The target is a DUF4318 domain-containing protein from Eubacteriales.

Target sequence: MKKELIIFQDTHPKNQTEIKKSIEHFCREHSLEYRFLPQKGAVCFYMDGEFYKTKIEKETLDGPAYWMIRCQCQPRAAKA

Starting nanobody, numbered sequentially along its chain: QVQLVESGGGLVRPGGSLRLSCAASGSISLISINGWYRQAPGKQRELVARIISSGSIFYADSVKGRFTISRDNAKNAVYLQMNSLKPEDTAVYYCNAILAFPGRGKYWGQGTQVTVSS

The predicted pose of the binder on its target:
Amino acid sequence: MKKELIIFQDTHPKNQTEIKKSIEHFCREHSLEYRFLPQKGAVCFYMDGEFYKTKIEKETLDGPAYWMIRCQCQPRAAKA
Amino acid sequence: QVQLVESGGGLVRPGGSLRLSCAASGSISLISINGWYRQAPGKQRELVARIISSGSIFYADSVKGRFTISRDNAKNAVYLQMNSLKPEDTAVYYCNAILAFPGRGKYWGQGTQVTVSS
């Protein structure tokens, strides 16, 4: 079963910088090691030795909308 | 696995107060969202209050100014202080938790009955 991290927030993370800041904050708060990969498009990173690819989703089911940074565990990146 | 247990429900007169508690136990997990929902007989379950780990709080219009959600991260517990209760608040109240890690999941408690009646 693949691991998944979901970071929830009120604001739309508009760009890679905001996505990275949210991930950094989460990792530092929970003492998780992380390293971002330099690439265009979706933010990708390692966390505690596993590779994650991010996807931004909006949730509207209950109450006001909120945003999710969905970090889905993947096979290791070839260039990592 | 996370297990949620609600407590604090009961019978109270209009204008009274109750404090609901929801304790999470089981595997250590990072909880990102806690919410209180309620369901009256014959009605759909509705969101009453929600707190996100970033600190943002939402209240349904019907409870604003009367209900307060709070969270104790050290105890993995969430609370709903209900003041100025009305007969319309009568329902089964459910707490829920949405995990940040290590996986996707919404967890629900068994519910606690709140009855507001003369």

All structures and effects on binding described here came from computer prediction, and none was measured in the laboratory.

## Mutant 1: S54T

The swap S54T, in the binder's CDR2, was expected to leave affinity about the same. Serine had made no steady contact, whereas threonine, one methyl group larger, packed against target Q9. That small addition brought no clear benefit, and the starting design remained the best design so far.

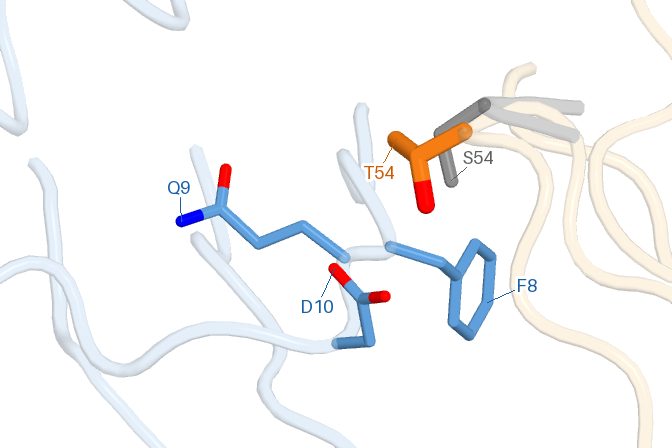
S54T beside target F8, Q9 and D10, with the old side chain in gray, the new one in orange and target residues in blue. Here and below, any dashes link polar atoms that lie close in one sampled model; the text counts only contacts that most of the models share.

## Mutant 2: K106Y

With K106Y in CDR3, no real change in affinity was expected. The lysine had only grazed target L61. The tyrosine could not be placed with confidence, so it was unclear whether its ring found a partner. Lysine stayed.

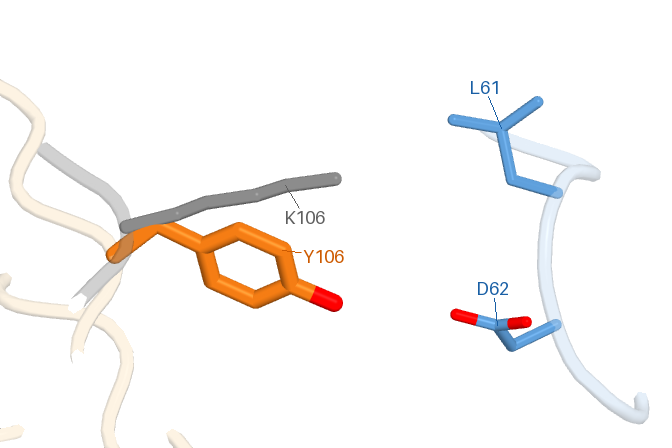
K106Y with target L61 and D62.

## Mutant 3: I98L

I98L, also in CDR3, left the expected affinity essentially unchanged. Both isoleucine and leucine packed against target F8. They are equally large and hydrophobic, and the aromatic ring seemed to accept either branching pattern. The swap was not kept.

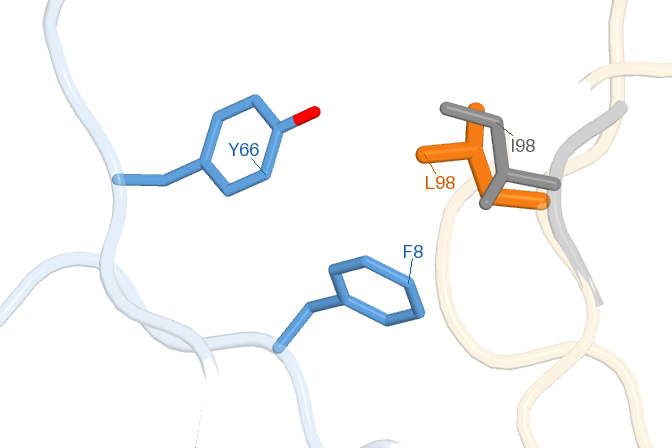
I98L with target F8 and Y66.

## Mutant 4: I98V

Shortening the same residue with I98V was likewise expected to make little difference to affinity. The modelled pose was too uncertain to show whether valine still reached target F8. The position appeared tolerant of similar aliphatic side chains, though neither improved on isoleucine, which stayed.

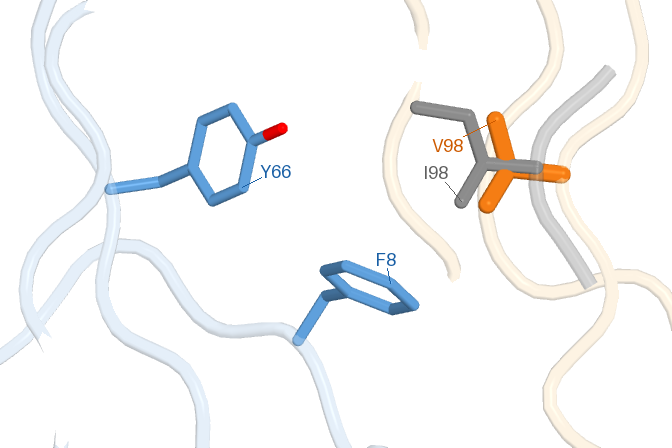
I98V with target F8 and Y66.

## Mutant 5: L30T/I98Y/A100W

Together, L30T/I98Y/A100W were expected to reduce affinity. In the starting binder, L30 of CDR1 packed against target helix residues F26 and H30, I98 lay on target F8, and A100 formed a backbone-to-backbone hydrogen bond with target I6. The mutant had no reliable pose. Threonine offers less hydrophobic surface than leucine, and two large rings may have crowded the target's strand, but no single swap could be blamed. All three were dropped.

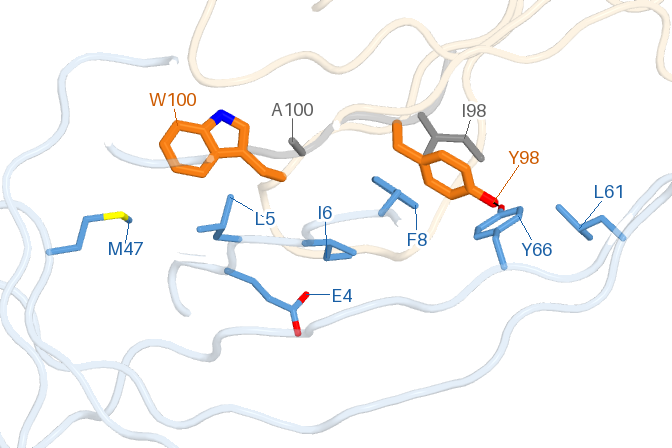
A100W and I98Y with target E4, L5, I6, F8, M47, L61 and Y66.

## Mutant 6: G103H

G103H, in CDR3, was expected to enhance affinity greatly. Glycine had barely reached target E4, while histidine packed against target M1, plausibly extending the loop's hold toward the target's N-terminus. Replacing a flexible glycine may also have steadied the loop.

Contacts shifted elsewhere too. Binder L47 gained packing on target P64, and binder I33 lost its packing on target Y66. Binder R50 exchanged hydrogen bonds to the backbone of target D62 and P64 for one to the backbone of L61, against which it also packed. This mutant became the best design so far.

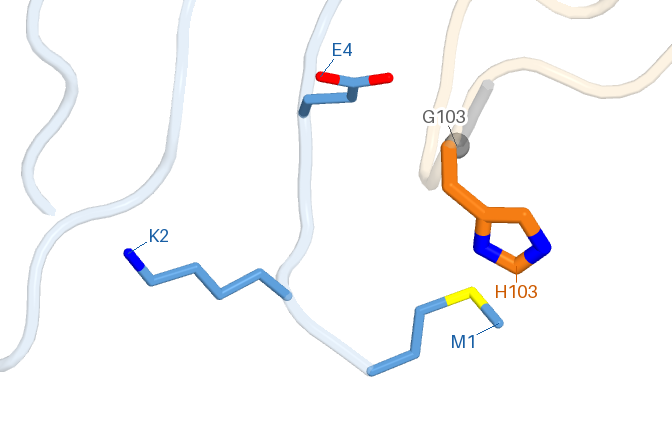
G103H with target M1, K2 and E4.

## Mutant 7: S54T

Made again, now alongside H103, S54T was expected to reduce affinity sharply. Serine had brushed target F8 and Q9, and threonine merely added a light touch on H25. Farther away, binder L47 and R50 lost their new contacts with target P64 and L61, while binder I33, I98 and R104 gained packing on target Y66, F8 and I6, respectively.

The local contacts did not explain so large a drop, although the methyl group may have nudged the binder into a less favorable seating. A swap that was neutral in one background was costly in another, and it was discarded.

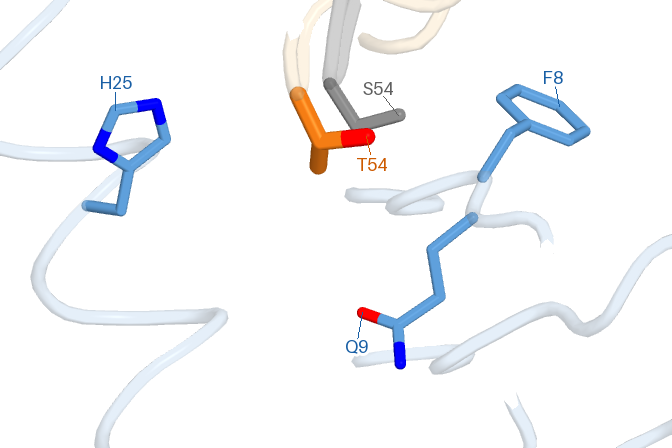
S54T with target F8, Q9 and H25.

## Mutant 8: I33A

Trimming CDR1 with I33A was expected to enhance affinity. Isoleucine had packed against target F8, which alanine hardly reached, and binder R50 lost a salt bridge with target D62. In exchange, binder F101 gained packing on target Y52 and binder P102 on target K3. Removing bulk may have allowed CDR3 to settle more closely against the target. The swap was carried forward in the best design so far.

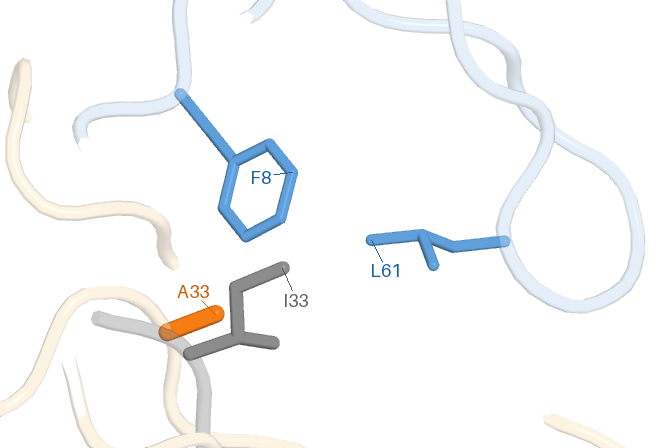
I33A with target F8 and L61.

## Mutant 9: I57T

Expected affinity held steady with I57T. Neither side chain at this CDR2 position made a lasting contact with the target, which probably explains why a more polar residue mattered so little. Isoleucine was retained.

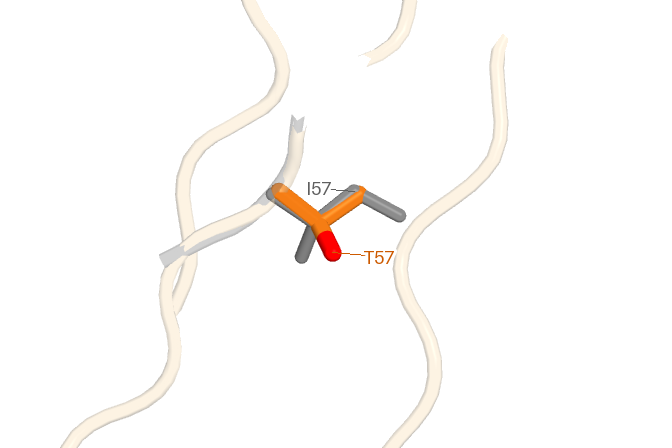
I57T, with no target residue near enough to be drawn.

## Mutant 10: S53G/A100I/F101Q

A large reduction in affinity was expected from S53G/A100I/F101Q. Binder S53 had packed against target F26, whereas glycine only skimmed F8. Binder A100 had combined its backbone hydrogen bond to target I6 with packing on F26; isoleucine instead packed on I6 and M68, without that bond. Binder F101 had lain among target K3, E4, L5, M47 and Y52, but glutamine scarcely touched E4.

The pose shifted. Binder L30 lost target F26, H30 and L32, and new contacts with target Y66 and P64 evidently did not compensate. Giving up a well-surrounded aromatic ring and a backbone bond were both plausible causes, but their effects could not be separated. None of the swaps was kept.

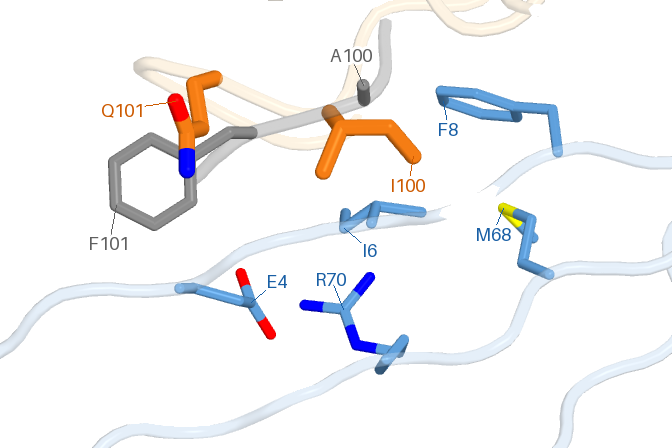
A100I and F101Q with target E4, I6, F8, M68 and R70, the old binder laid onto the new pose.

## Mutant 11: I31F/P102D/H103G

The combination I31F/P102D/H103G was expected to reduce affinity substantially. At binder position 31, either residue only grazed target F26. More changed in CDR3, where P102 had packed on target K3 and formed a backbone-to-backbone hydrogen bond with E4, and H103 had packed on target M1 and hydrogen-bonded to the backbone of K2. Aspartate made no steady contact, and glycine just brushed target E4 and I6.

Binder S32 and S53 picked up contacts along target I6 to F8, but binder L30, L47 and S53 lost packing elsewhere. The loosened hold on the target's N-terminus was the likeliest explanation, and the mutant was set aside.

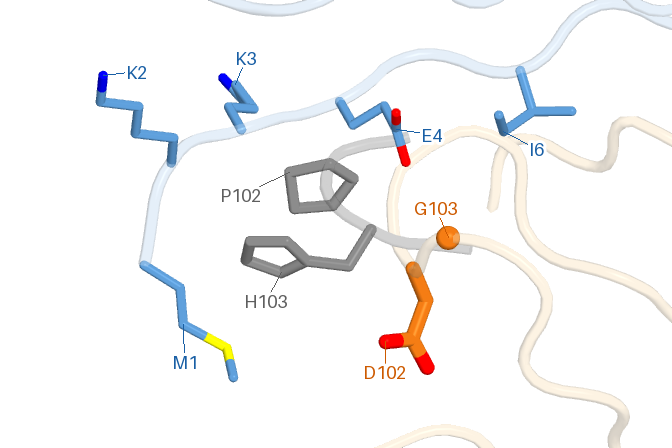
H103G and P102D with target M1, K2, K3, E4 and I6.

## Mutant 12: L99S

L99S, in CDR3, was expected to reduce affinity markedly. Neither residue touched the target steadily, so direct contacts offered no explanation. Nearby, however, binder F101 lost target K3 while binder P102 gained packing on target E4 and I6. Binder L30 and L47 also lost target L32 and P64, respectively. Leucine may have supported the loop's shape from within the nanobody, and it was retained.

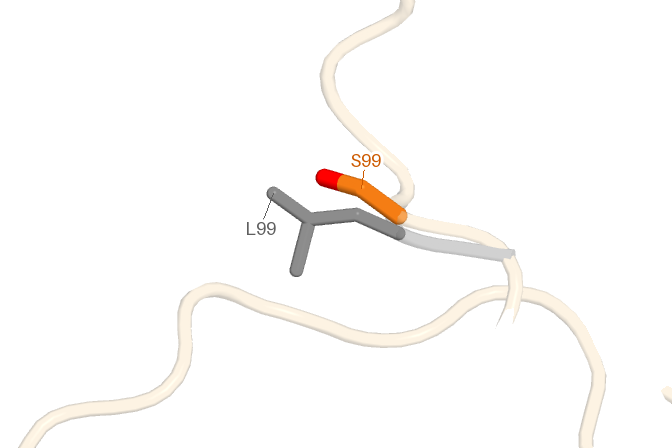
L99S, with no target residue close enough to be drawn.

## Mutant 13: I31M

For I31M in CDR1, the expected affinity was much as before. Isoleucine's faint contact with target F26 disappeared with methionine, and binder I98 gained packing on target L61. Position 31 seemed to contribute little directly, and the swap was not adopted.

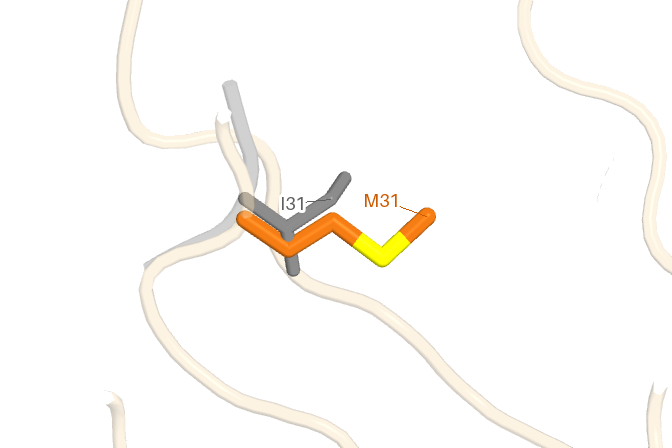
I31M, with no target residue within drawing range.

## Mutant 14: S32A/N34M/G105R

S32A/N34M/G105R was expected to enhance affinity. Binder position 32 packed on target F8 both before and after, and alanine, lacking serine's hydroxyl, may have suited that nonpolar ring better. Positions 34 and 105 made no steady target contact in either form, although methionine could have improved internal packing and arginine could have restrained CDR3. The contacts did not reveal which swap mattered. All three passed into the best design so far.

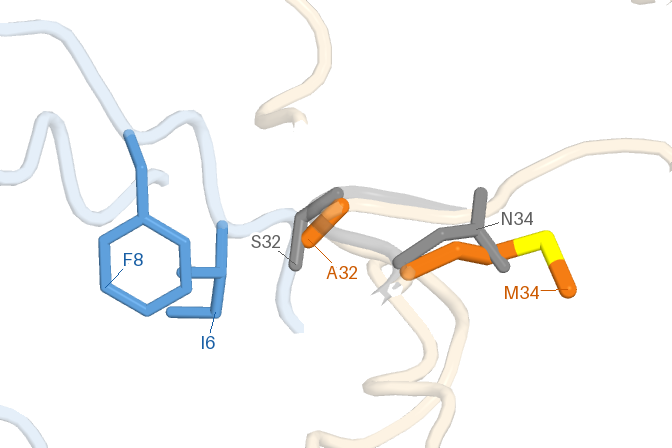
S32A and N34M with target I6 and F8.

## Mutant 15: I31F

On its own, I31F was expected to have little effect on affinity. Phenylalanine, like isoleucine, only skimmed target F26, and binder F101 lost its packing on target E4. Although the background had changed, this suggested that the two CDR3 swaps had caused the loss in mutant 11. Isoleucine stayed.

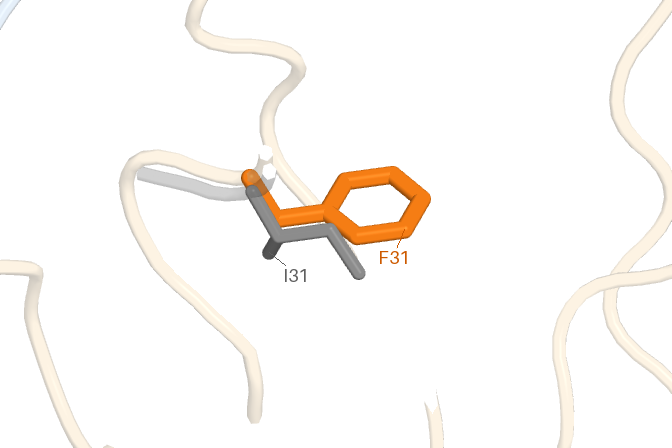
I31F, with no target residue near enough to be shown.

## Mutant 16: R104Q

R104Q, in CDR3, was expected to reduce affinity. Arginine had packed on target I6 and formed a salt bridge with target E59, despite lying near the like charge of target R70. The shorter, neutral glutamine made no steady contact.

Its neighbors partly filled in: binder R105 paired with target E59, and binder H103 packed on target I6 and made a backbone bond with E4. Yet binder L30, R50 and S53 lost packing on target L32, L61 and F26, respectively. Arginine's reach and charge appeared to outweigh any repulsion, so it was retained.

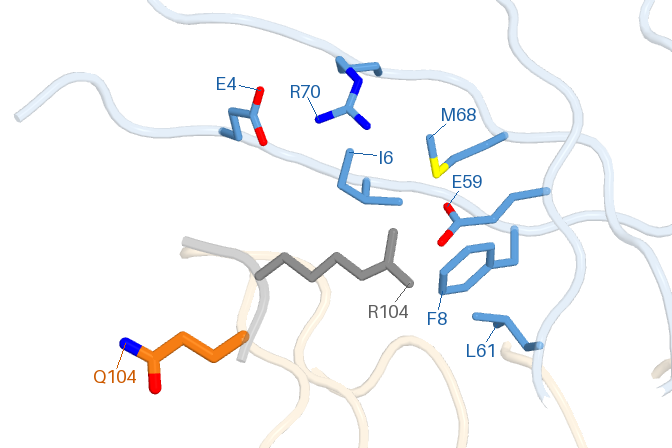
R104Q with target E4, I6, F8, E59, L61, M68 and R70.

## Mutant 17: P102Q

A steep fall in affinity was expected for P102Q. Proline's packing on target K3 and its backbone hydrogen bond with target E4 both vanished, leaving glutamine without a steady partner. Binder F101 lost target Y52, and binder L30 and S53 lost target L32 and F26, though binder K106 gained a salt bridge with target D62.

Aspartate had also lost contact here in mutant 11. Proline's ring restricts the backbone and probably held the loop in a shape that could pair with the target's strand. The swap was rejected.

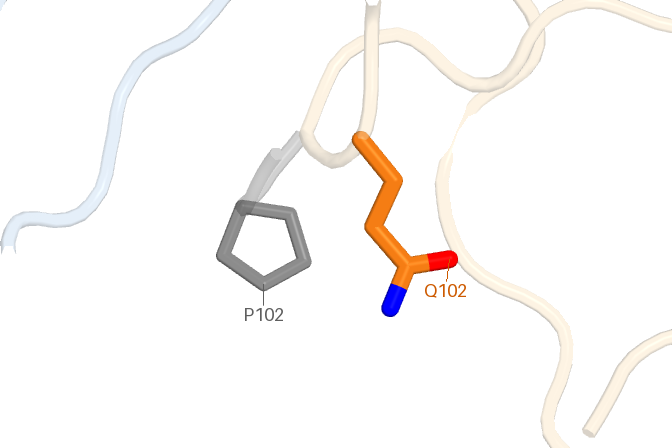
P102Q with the old binder laid onto the new pose and no target residue close enough to be drawn.

## Mutant 18: A100L

A100L was expected to reduce affinity greatly. Alanine had hydrogen-bonded through its backbone to target I6 while packing against target F26. The mutant's pose was uncertain, so any explanation was tentative, but a larger side chain may not fit where the two backbones meet. That would agree with the tryptophan and isoleucine tried here in combination with other swaps. Alanine stayed.

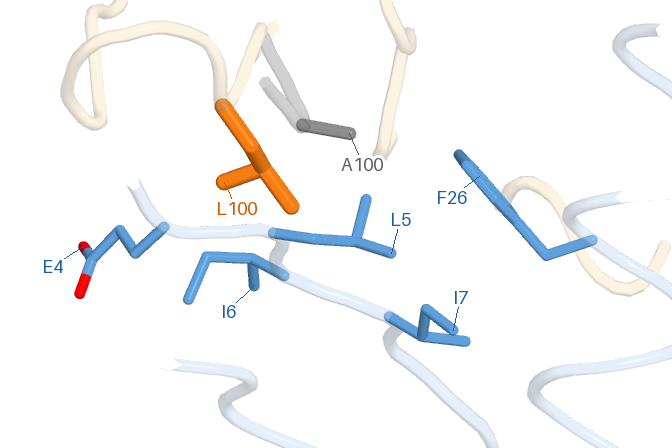
A100L with target E4, L5, I6, I7 and F26, the mutant laid onto the earlier design's pose.

## The final design

The best design overall was mutant 14, carrying S32A/I33A/N34M/G103H/G105R. Its interface was modelled with confidence, and its expected affinity was far higher than that of the starting nanobody.

Final sequence: QVQLVESGGGLVRPGGSLRLSCAASGSISLIAAMGWYRQAPGKQRELVARIISSGSIFYADSVKGRFTISRDNAKNAVYLQMNSLKPEDTAVYYCNAILAFPHRRKYWGQGTQVTVSS

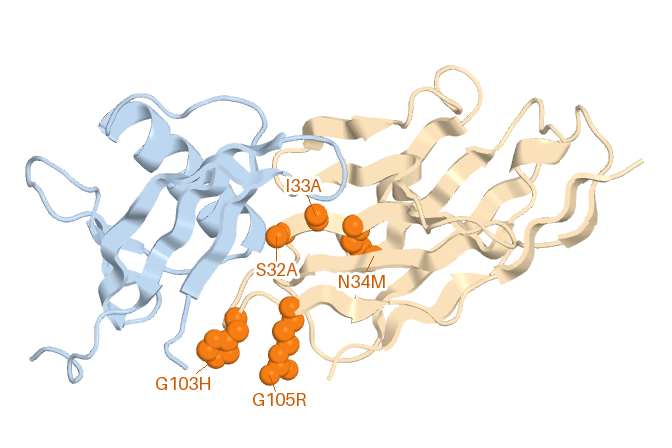
The final complex, with the target in pale blue, the binder in pale orange and side chains that differ from the start as orange spheres.

## What this target wants from a binder

Above all, the predictions favored a CDR3 that followed the target's N-terminal strand from M1 to I6. That meant a small alanine at binder position 100 and proline at 102, each pairing with the target's backbone, and histidine at 103 reaching target M1 and K2. The aromatic F101 lay against target K3 to L5, M47 and Y52, although it was never tested alone. A long, positive arginine at 104 spanned target I6 and E59, and leucine at 99 appeared to support the loop.

Around target F8, the favored design placed alanines at binder positions 32 and 33 and aliphatic residues at 52 and 98. Binder L30 and S53 met the target's helix at F26. Binder Y37, L47, R50 and F58 covered the target loop from L61 to P64, and binder S56 and N73 hydrogen-bonded to target D10 and E29. Of these supporting positions, only 33 and 98 were varied alone.

The predictions argued against bulk at binder position 100, a small polar residue at 99, replacing P102, returning 103 to glycine, neutralizing R104, and threonine at 54 once H103 was present. Positions 31, 57 and 106 tolerated the single swaps tried but gained nothing from them.